# Editing a nanobody against nucleoid-associated protein BWY75_02974

The starting design is a 118-residue nanobody (VHH) that lies across two helices and the C-terminal tail of its target, the bacterial nucleoid-associated protein BWY75_02974. All structures and binding outcomes described here are predictions, with no laboratory measurement behind them.

Target sequence: MQPDFEQIMRSMSKAQEQLMKVQGELSNTVVEGQAGGGAVKITCNGEFSFKSLKIKPEAVDLSDLSMLEDLILAAVNDASRKAKEAGEEKMKSSMSGIPMPPGLF

Starting design: QVQLVESGGGLVQPGGSLRLSCVASGFTSIFTVMNWFRQAPGKEREFVAGVMAGYSRTYYADSVKGRFTVSRDDAKNTVYLQMNSLKPEDTGVYYCKRTDMLTLDALWGQGTQVTVSS

Residues are numbered sequentially along each chain, not by an antibody scheme. In CDR1, the binder's I30 and F31 rest against target M91, with F31 also reaching L19, V22, Q23 and L26 on the other helix. In CDR2, the binder's M52 and Y55 also meet M91, while R57 and Y59 follow the target's tail from I98 to P102. CDR3 covers target L19 and the terminal F105. From the framework, the binder's R72 and D74 form salt bridges with target E88 and K84, respectively.

Every edit is in the binder. Each design is compared with the parent sequence, meaning the best so far, and its edits are carried forward only if it becomes the new parent.

1. What happens with Y55→G/R57→K, both in CDR2? Predicted affinity falls sharply. In the parent, Y55 lies against target M91, K92 and M95, and R57 hydrogen-bonds to the backbone of target I98. Glycine removes the ring, and lysine keeps the charge but lacks arginine's broad hydrogen-bonding group. The variant cannot be placed reliably, and neither edit can be singled out.

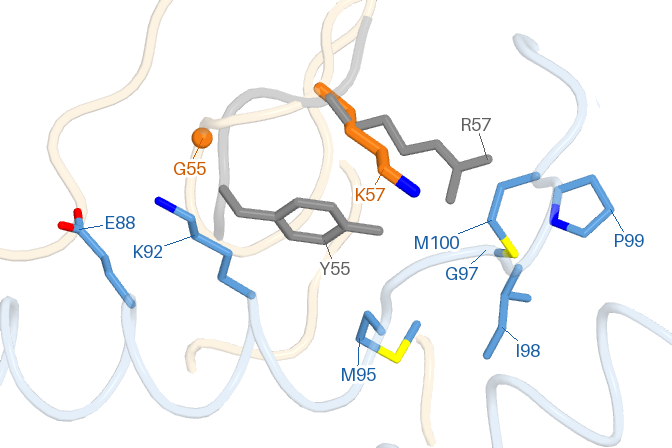
R57→K and Y55→G near target K92, M95, I98 and M100, with old side chains in gray, new ones in orange and target residues in blue. The close-ups each come from a single predicted structure, whose polar contacts are dashed; some don't hold up in repeat predictions, and the text doesn't count them.

2. How does I30→V/N35→S/Y55→N, spanning CDR1 and CDR2, compare? It is expected to be a weaker binder. All these side chains shrink: I30 and Y55 normally flank target M91, and N35 hydrogen-bonds to the backbone of target F105. Shorter replacements may fall short of those partners, though the modelled complex is too uncertain to show it.

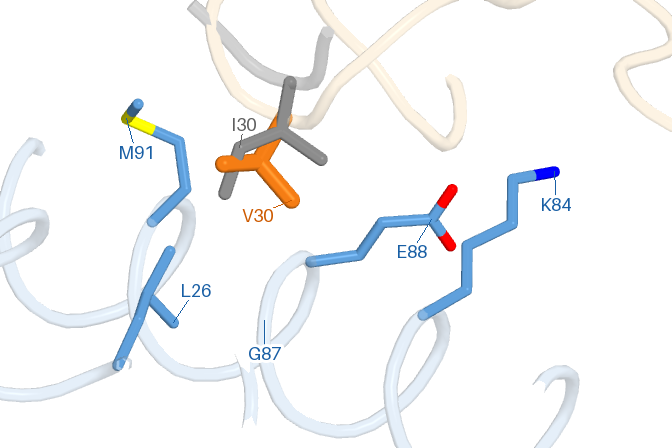
I30→V beside target G87, E88 and M91.

3. What follows from F31→Y in CDR1 with A53→I/Y59→W in CDR2? Predicted affinity increases, and this design becomes the parent sequence. Y31 keeps the ring against target Q23 and M91, has less nonpolar contact elsewhere, and gains a hydrogen bond to target E47. W59 still covers target M100 and P102 and adds a hydrogen bond to the M100 backbone. I53 has no lasting contact. Aromatic rings that can also donate a hydrogen bond plausibly suit both sites, but their contributions cannot be separated.

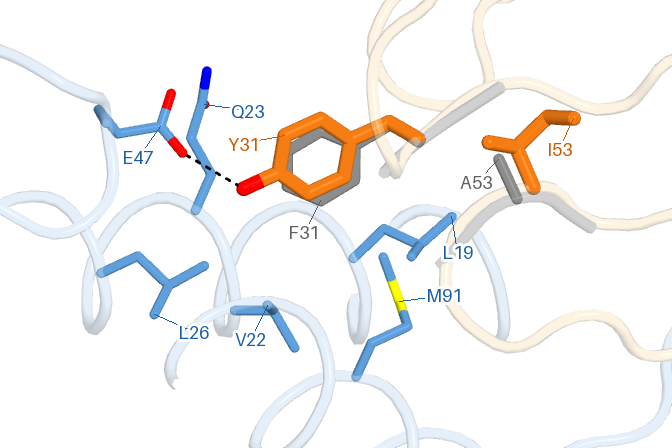
F31→Y and A53→I, with target L19, Q23, E47 and M91.

4. Where does I30→Y/Y55→I, in CDR1 and CDR2, leave the design? Predicted affinity decreases. Y30 retains target G87 and M91, extends to L26, F48 and E88, and hydrogen-bonds to the G46 backbone. I55 meets the same residues as the tyrosine did. Meanwhile, the binder's M52 loses target M91 and W59 loses its hydrogen bond. Local gains may therefore come at the cost of fit elsewhere.

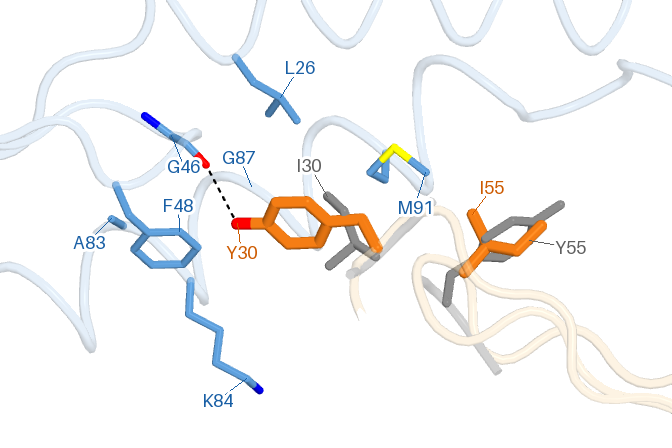
I30→Y and Y55→I, with target L26, G46, F48, G87 and M91.

5. What is the effect of V33→K in CDR1 with L102→P in CDR3? The pair is predicted to destabilize the complex severely, and no dependable arrangement emerges. The parent's V33 touches target F105, a nonpolar neighbor poorly suited to lysine. Its L102 lies along target L19, M20 and Q23 and makes a backbone hydrogen bond to Q16. Proline has no backbone NH and restricts the loop, so either edit could be responsible.

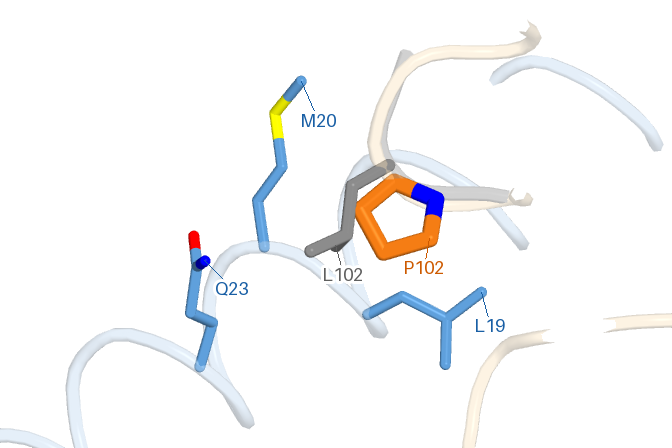
L102→P near target L19, M20 and Q23, with the variant laid onto the earlier design's pose.

6. How does G54→R/T103→A, in CDR2 and CDR3, fare? It is expected to be a much weaker binder. The parent's G54 only grazes target E88 and M91, and T103 has no persistent partner. With the variant's position unresolved, contacts offer little explanation. Arginine may be too large for the space, or the loop may need glycine's flexibility.

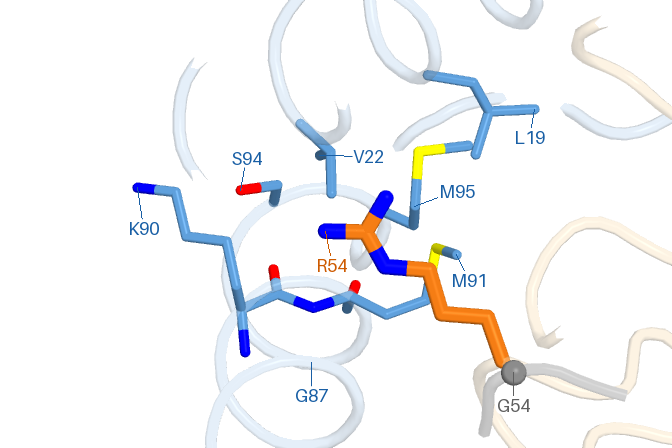
G54→R near target G87, K90, M91 and M95, with the variant superimposed on the earlier design's pose.

7. What does R57→M/M101→L do in CDR2 and CDR3? Predicted affinity falls. L101 keeps the methionine's contacts with target L19 and F105. M57, however, cannot make arginine's hydrogen bond to the target I98 backbone and settles against M91, K92 and M95. The binder shifts, and its I30 leaves target G87 and M91. The lost link to the tail is the likelier cause, although it is not tested alone.

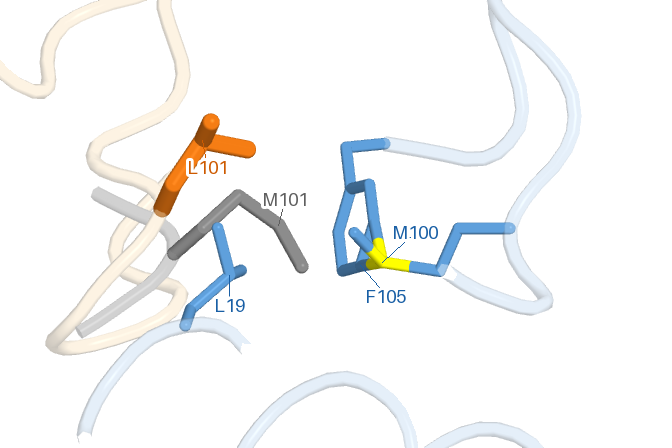
M101→L beside target L19, M100 and F105.

8. What comes of Y31→W/M52→F, in CDR1 and CDR2? This design is expected to be a weaker binder. W31 spreads over target L19, V22, Q23, L26 and M91 but gives up the hydrogen bond to E47. F52 keeps target L19 and M91 and adds M100. The extra nonpolar contact apparently fails to make up for the lost bond or the added bulk.

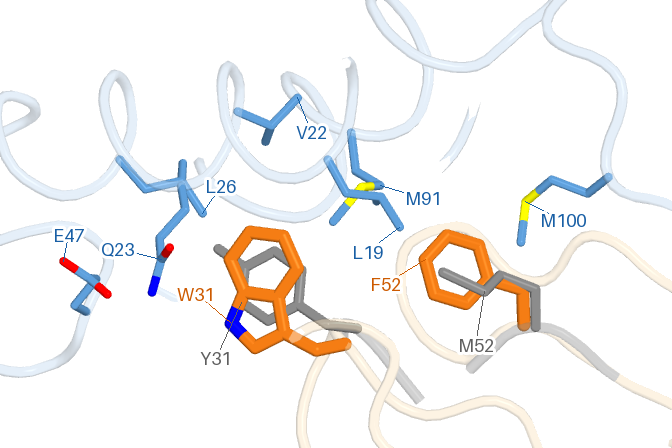
Y31→W and M52→F among target L19, Q23, E47, M91 and M100.

9. What happens with Y55→G in CDR2 and D100→R in CDR3? Predicted affinity rises, and the design becomes the parent sequence. The ring's contacts with target M91, K92 and M95 disappear, but the G55 backbone hydrogen-bonds to target E88. The binder's R57 gains a bond to the target M95 backbone, and its L104 reaches target M12. Position 100 has no steady contact with either charge. Glycine may let CDR2 settle more closely, though the charge reversal could also contribute. Since design 1 also contains Y55→G, suspicion there now falls on R57→K, allowing for the different parent.

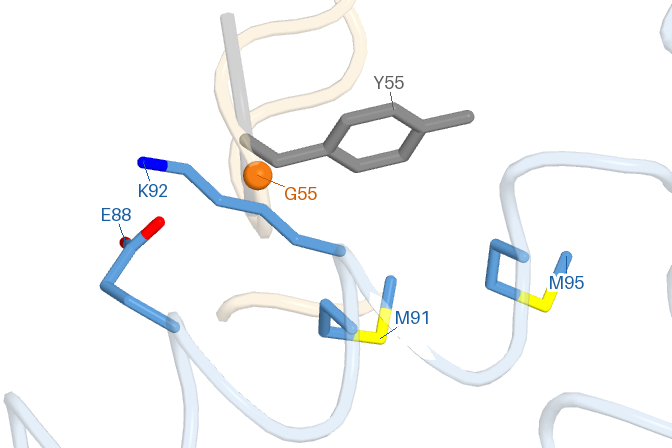
Y55→G beside target E88, M91, K92 and M95.

10. How does I30→T/G55→H/M101→F, with an edit in each CDR, turn out? Predicted affinity decreases steeply, and the binder has no reliable placement. Threonine adds polarity beside target G87 and M91. Histidine may disturb the backbone bond to target E88, and phenylalanine puts a rigid ring where flexible methionine fits among target L19, M100 and F105. Any of these could matter.

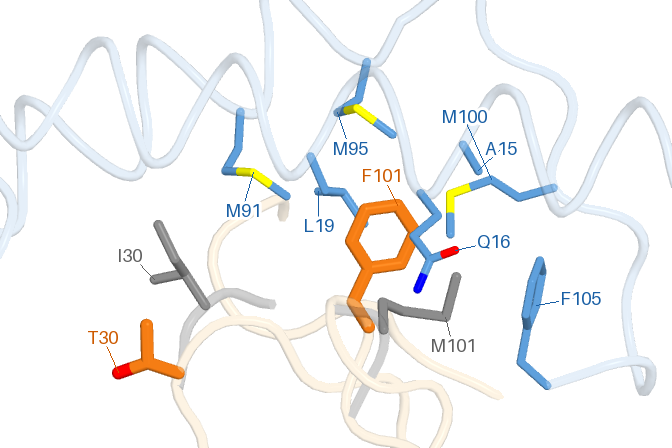
M101→F and I30→T near target L19, M91, M100 and F105, with the variant overlaid on the earlier design's pose.

11. What results from R57→G/L102→F, in CDR2 and CDR3? The edits are predicted to destabilize the complex greatly. G57 loses the hydrogen bonds to the target M95 and I98 backbones. F102 keeps target L19 and reaches Q23 and L26, but loses M20 and the backbone bond to Q16. The binder moves, drawing its I30 away from target M91. The shift resembles that in design 7, suggesting that R57 helps fix the orientation.

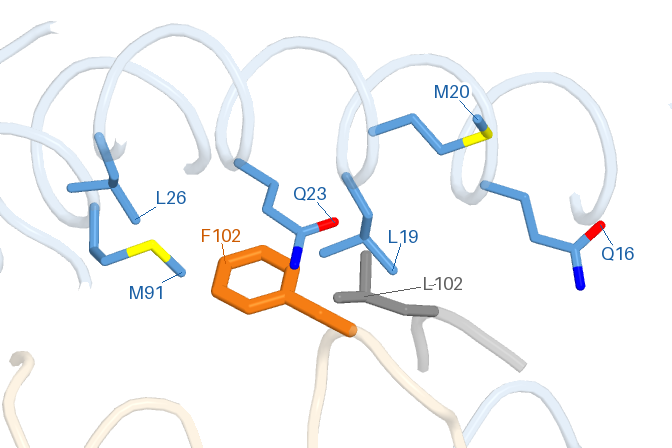
L102→F beside target Q16, L19, M20, Q23 and L26.

12. What about M52→E/R57→P, both in CDR2? Predicted affinity falls a long way. Neither new residue stays in contact with the target, and the binder shifts again. M52 normally sits among target L19, M91 and M100, an oily setting with no partner for a carboxylate. Proline cannot replace arginine's hydrogen bonds. Both losses probably count.

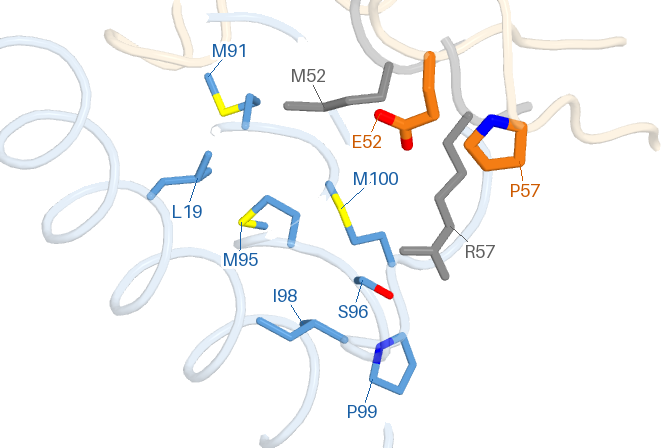
R57→P and M52→E, with target L19, M91, M95, I98 and M100.

13. How does CDR3 respond to T99→I/L102→N? The design is expected to be a far weaker binder. I99 touches target F105 just as threonine does. N102 only brushes target Q16, L19 and Q23, giving up leucine's close fit against L19 and M20 and its backbone bond to Q16. The binder's L104 also loses target M12. A polar amide on this nonpolar helix face is the more likely problem.

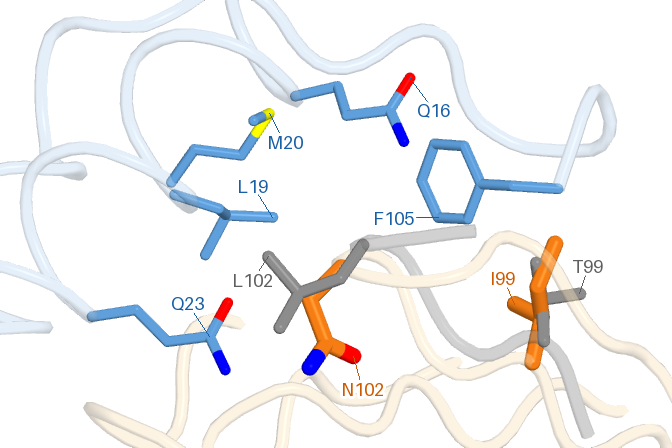
L102→N and T99→I near target Q16, L19, M20 and F105.

14. What is the effect of T28→I in CDR1 with A106→D in CDR3? The pair is predicted to stabilize the complex, and this design becomes the parent sequence. Neither position has a steady target contact before or after. Elsewhere, the binder's M52 trades target L19 for M95, D74 lies against target K84, and K97 lets go of target F105. These changes do not clearly explain the gain, which may arise indirectly through loop shape or charge.

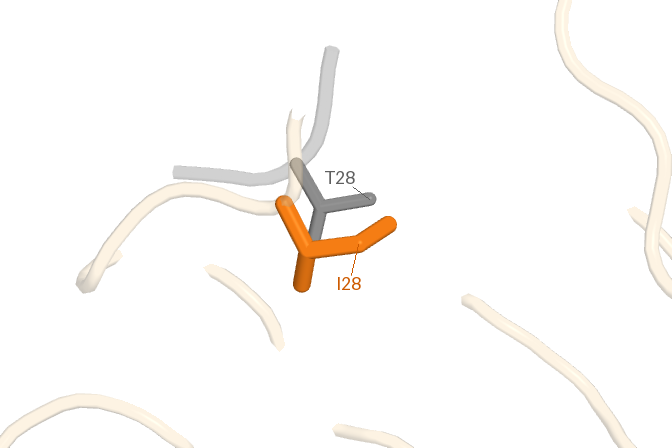
T28→I, with no target residue close enough to be drawn.

15. Where does G54→V/G55→E/R57→Y, all in CDR2, lead? Predicted affinity decreases drastically, with no trustworthy model of the complex. Valine restricts a flexible backbone, glutamate brings a negative charge to a position that bonds to the acidic target E88, and tyrosine replaces the arginine that holds the target M95 and I98 backbones. Each is a plausible liability.

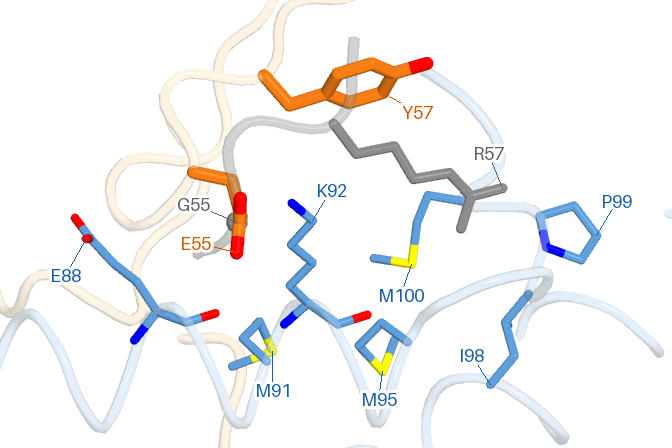
G55→E and R57→Y near target E88, M95, I98 and M100.

16. How does R57→W/T103→H, in CDR2 and CDR3, compare? Predicted affinity falls. H103, like threonine, only skims target Q16. W57 rests against target M91, K92 and M95 but makes none of arginine's backbone hydrogen bonds, and the binder's N35 loses its bond to target F105. As with methionine in design 7, contact with the helix seems a poor substitute for holding the tail.

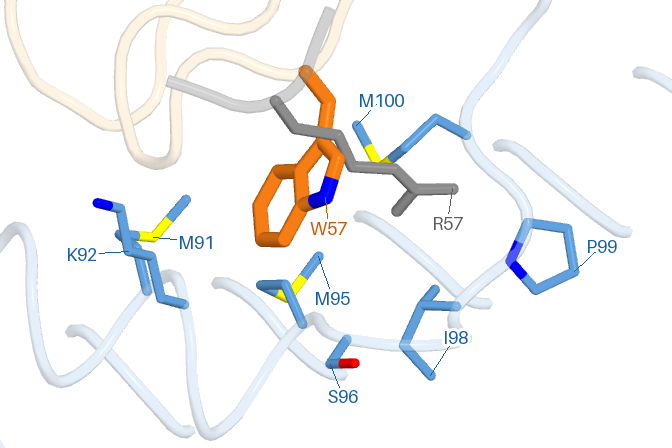
R57→W beside target M91, K92, M95 and I98.

17. What does G54→P/S56→T do in CDR2? It is predicted to destabilize the complex heavily. The parent's G54 and S56 make only glancing contact around target E88, and the variant's placement is uncertain, so contacts say little. Proline and branched threonine both limit backbone shape and may distort the loop that presents G55 and R57.

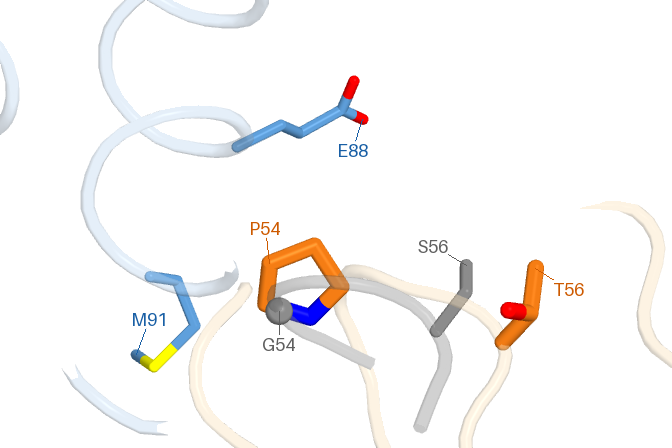
G54→P and S56→T near target E88 and M91.

18. What follows from Y31→K/N35→D in CDR1 with K97→R in CDR3? The result is expected to be a much weaker binder, with no well-defined position on the target. Lysine could in principle pair with target E47, but lacks the ring that meets target Q23 and M91. Aspartate cannot donate a hydrogen bond as N35 can, and sits near the target's negatively charged C terminus. Arginine may alter K97's bond to the target G103 backbone. The individual costs are unknown.

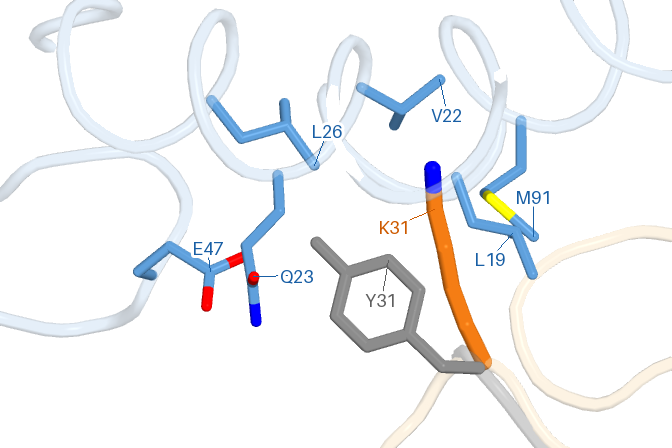
Y31→K near target Q23, E47 and M91, with the variant laid onto the earlier design's pose.

19. What happens with I53→H/L104→I, in CDR2 and CDR3? Predicted affinity decreases. Where I53 only grazes target E88, histidine lies against it and forms a hydrogen bond. The binder's I104 keeps leucine's contacts with target M12, Q16 and F105. The contacts do not account for the decline, a reminder that an added hydrogen bond need not improve a design.

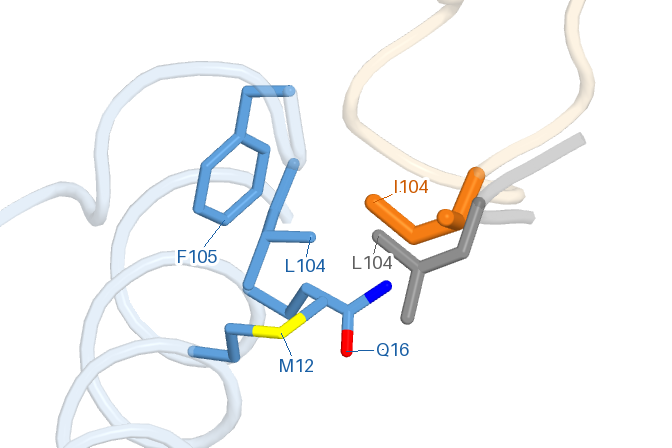
The binder's L104→I beside target M12, Q16, L104 and F105.

The best design overall is design 14, which carries T28→I/F31→Y/A53→I/Y55→G/Y59→W/D100→R/A106→D. It is expected to be a far stronger binder than the starting design, and its interface is modelled with confidence.

Final design: QVQLVESGGGLVQPGGSLRLSCVASGFISIYTVMNWFRQAPGKEREFVAGVMIGGSRTWYADSVKGRFTVSRDDAKNTVYLQMNSLKPEDTGVYYCKRTRMLTLDDLWGQGTQVTVSS

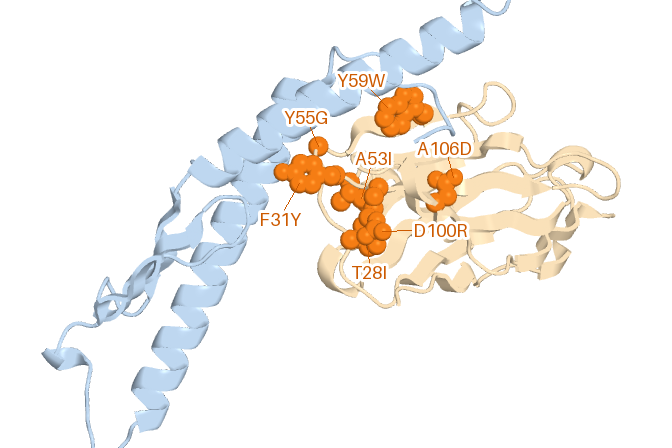
The whole final complex, with the target in pale blue, the binder in pale orange and the side chains that differ from the start as orange spheres.

Against this target, the predictions favor a binder that covers the nonpolar helix faces while holding the tail by its backbone, though combined edits leave each position's share uncertain. On the helices, they favor moderately sized nonpolar side chains: the binder's I30 and M52 at target M91, M101 and L102 at target L19, and L104 at target M12. Tyrosine at binder position 31 combines ring contact with a hydrogen bond to target E47. The framework's R72 and D74, never edited, pair with target E88 and K84.

Along the tail, the predictions favor arginine at binder position 57, bonding to the target M95 and I98 backbones, since every design that replaces it does worse. Tryptophan at 59 covers target M100 and P102, V33 and T99 meet target F105, and N35 and K97 bond to the backbones of target F105 and G103. Glycines at binder positions 54 and 55 appear to suit the close approach to target E88.

The predictions disfavor designs that put charged or polar side chains at binder positions 33, 52 or 102, crowd or stiffen position 54, or trade hydrogen bonds at 31 and 57 for nonpolar bulk.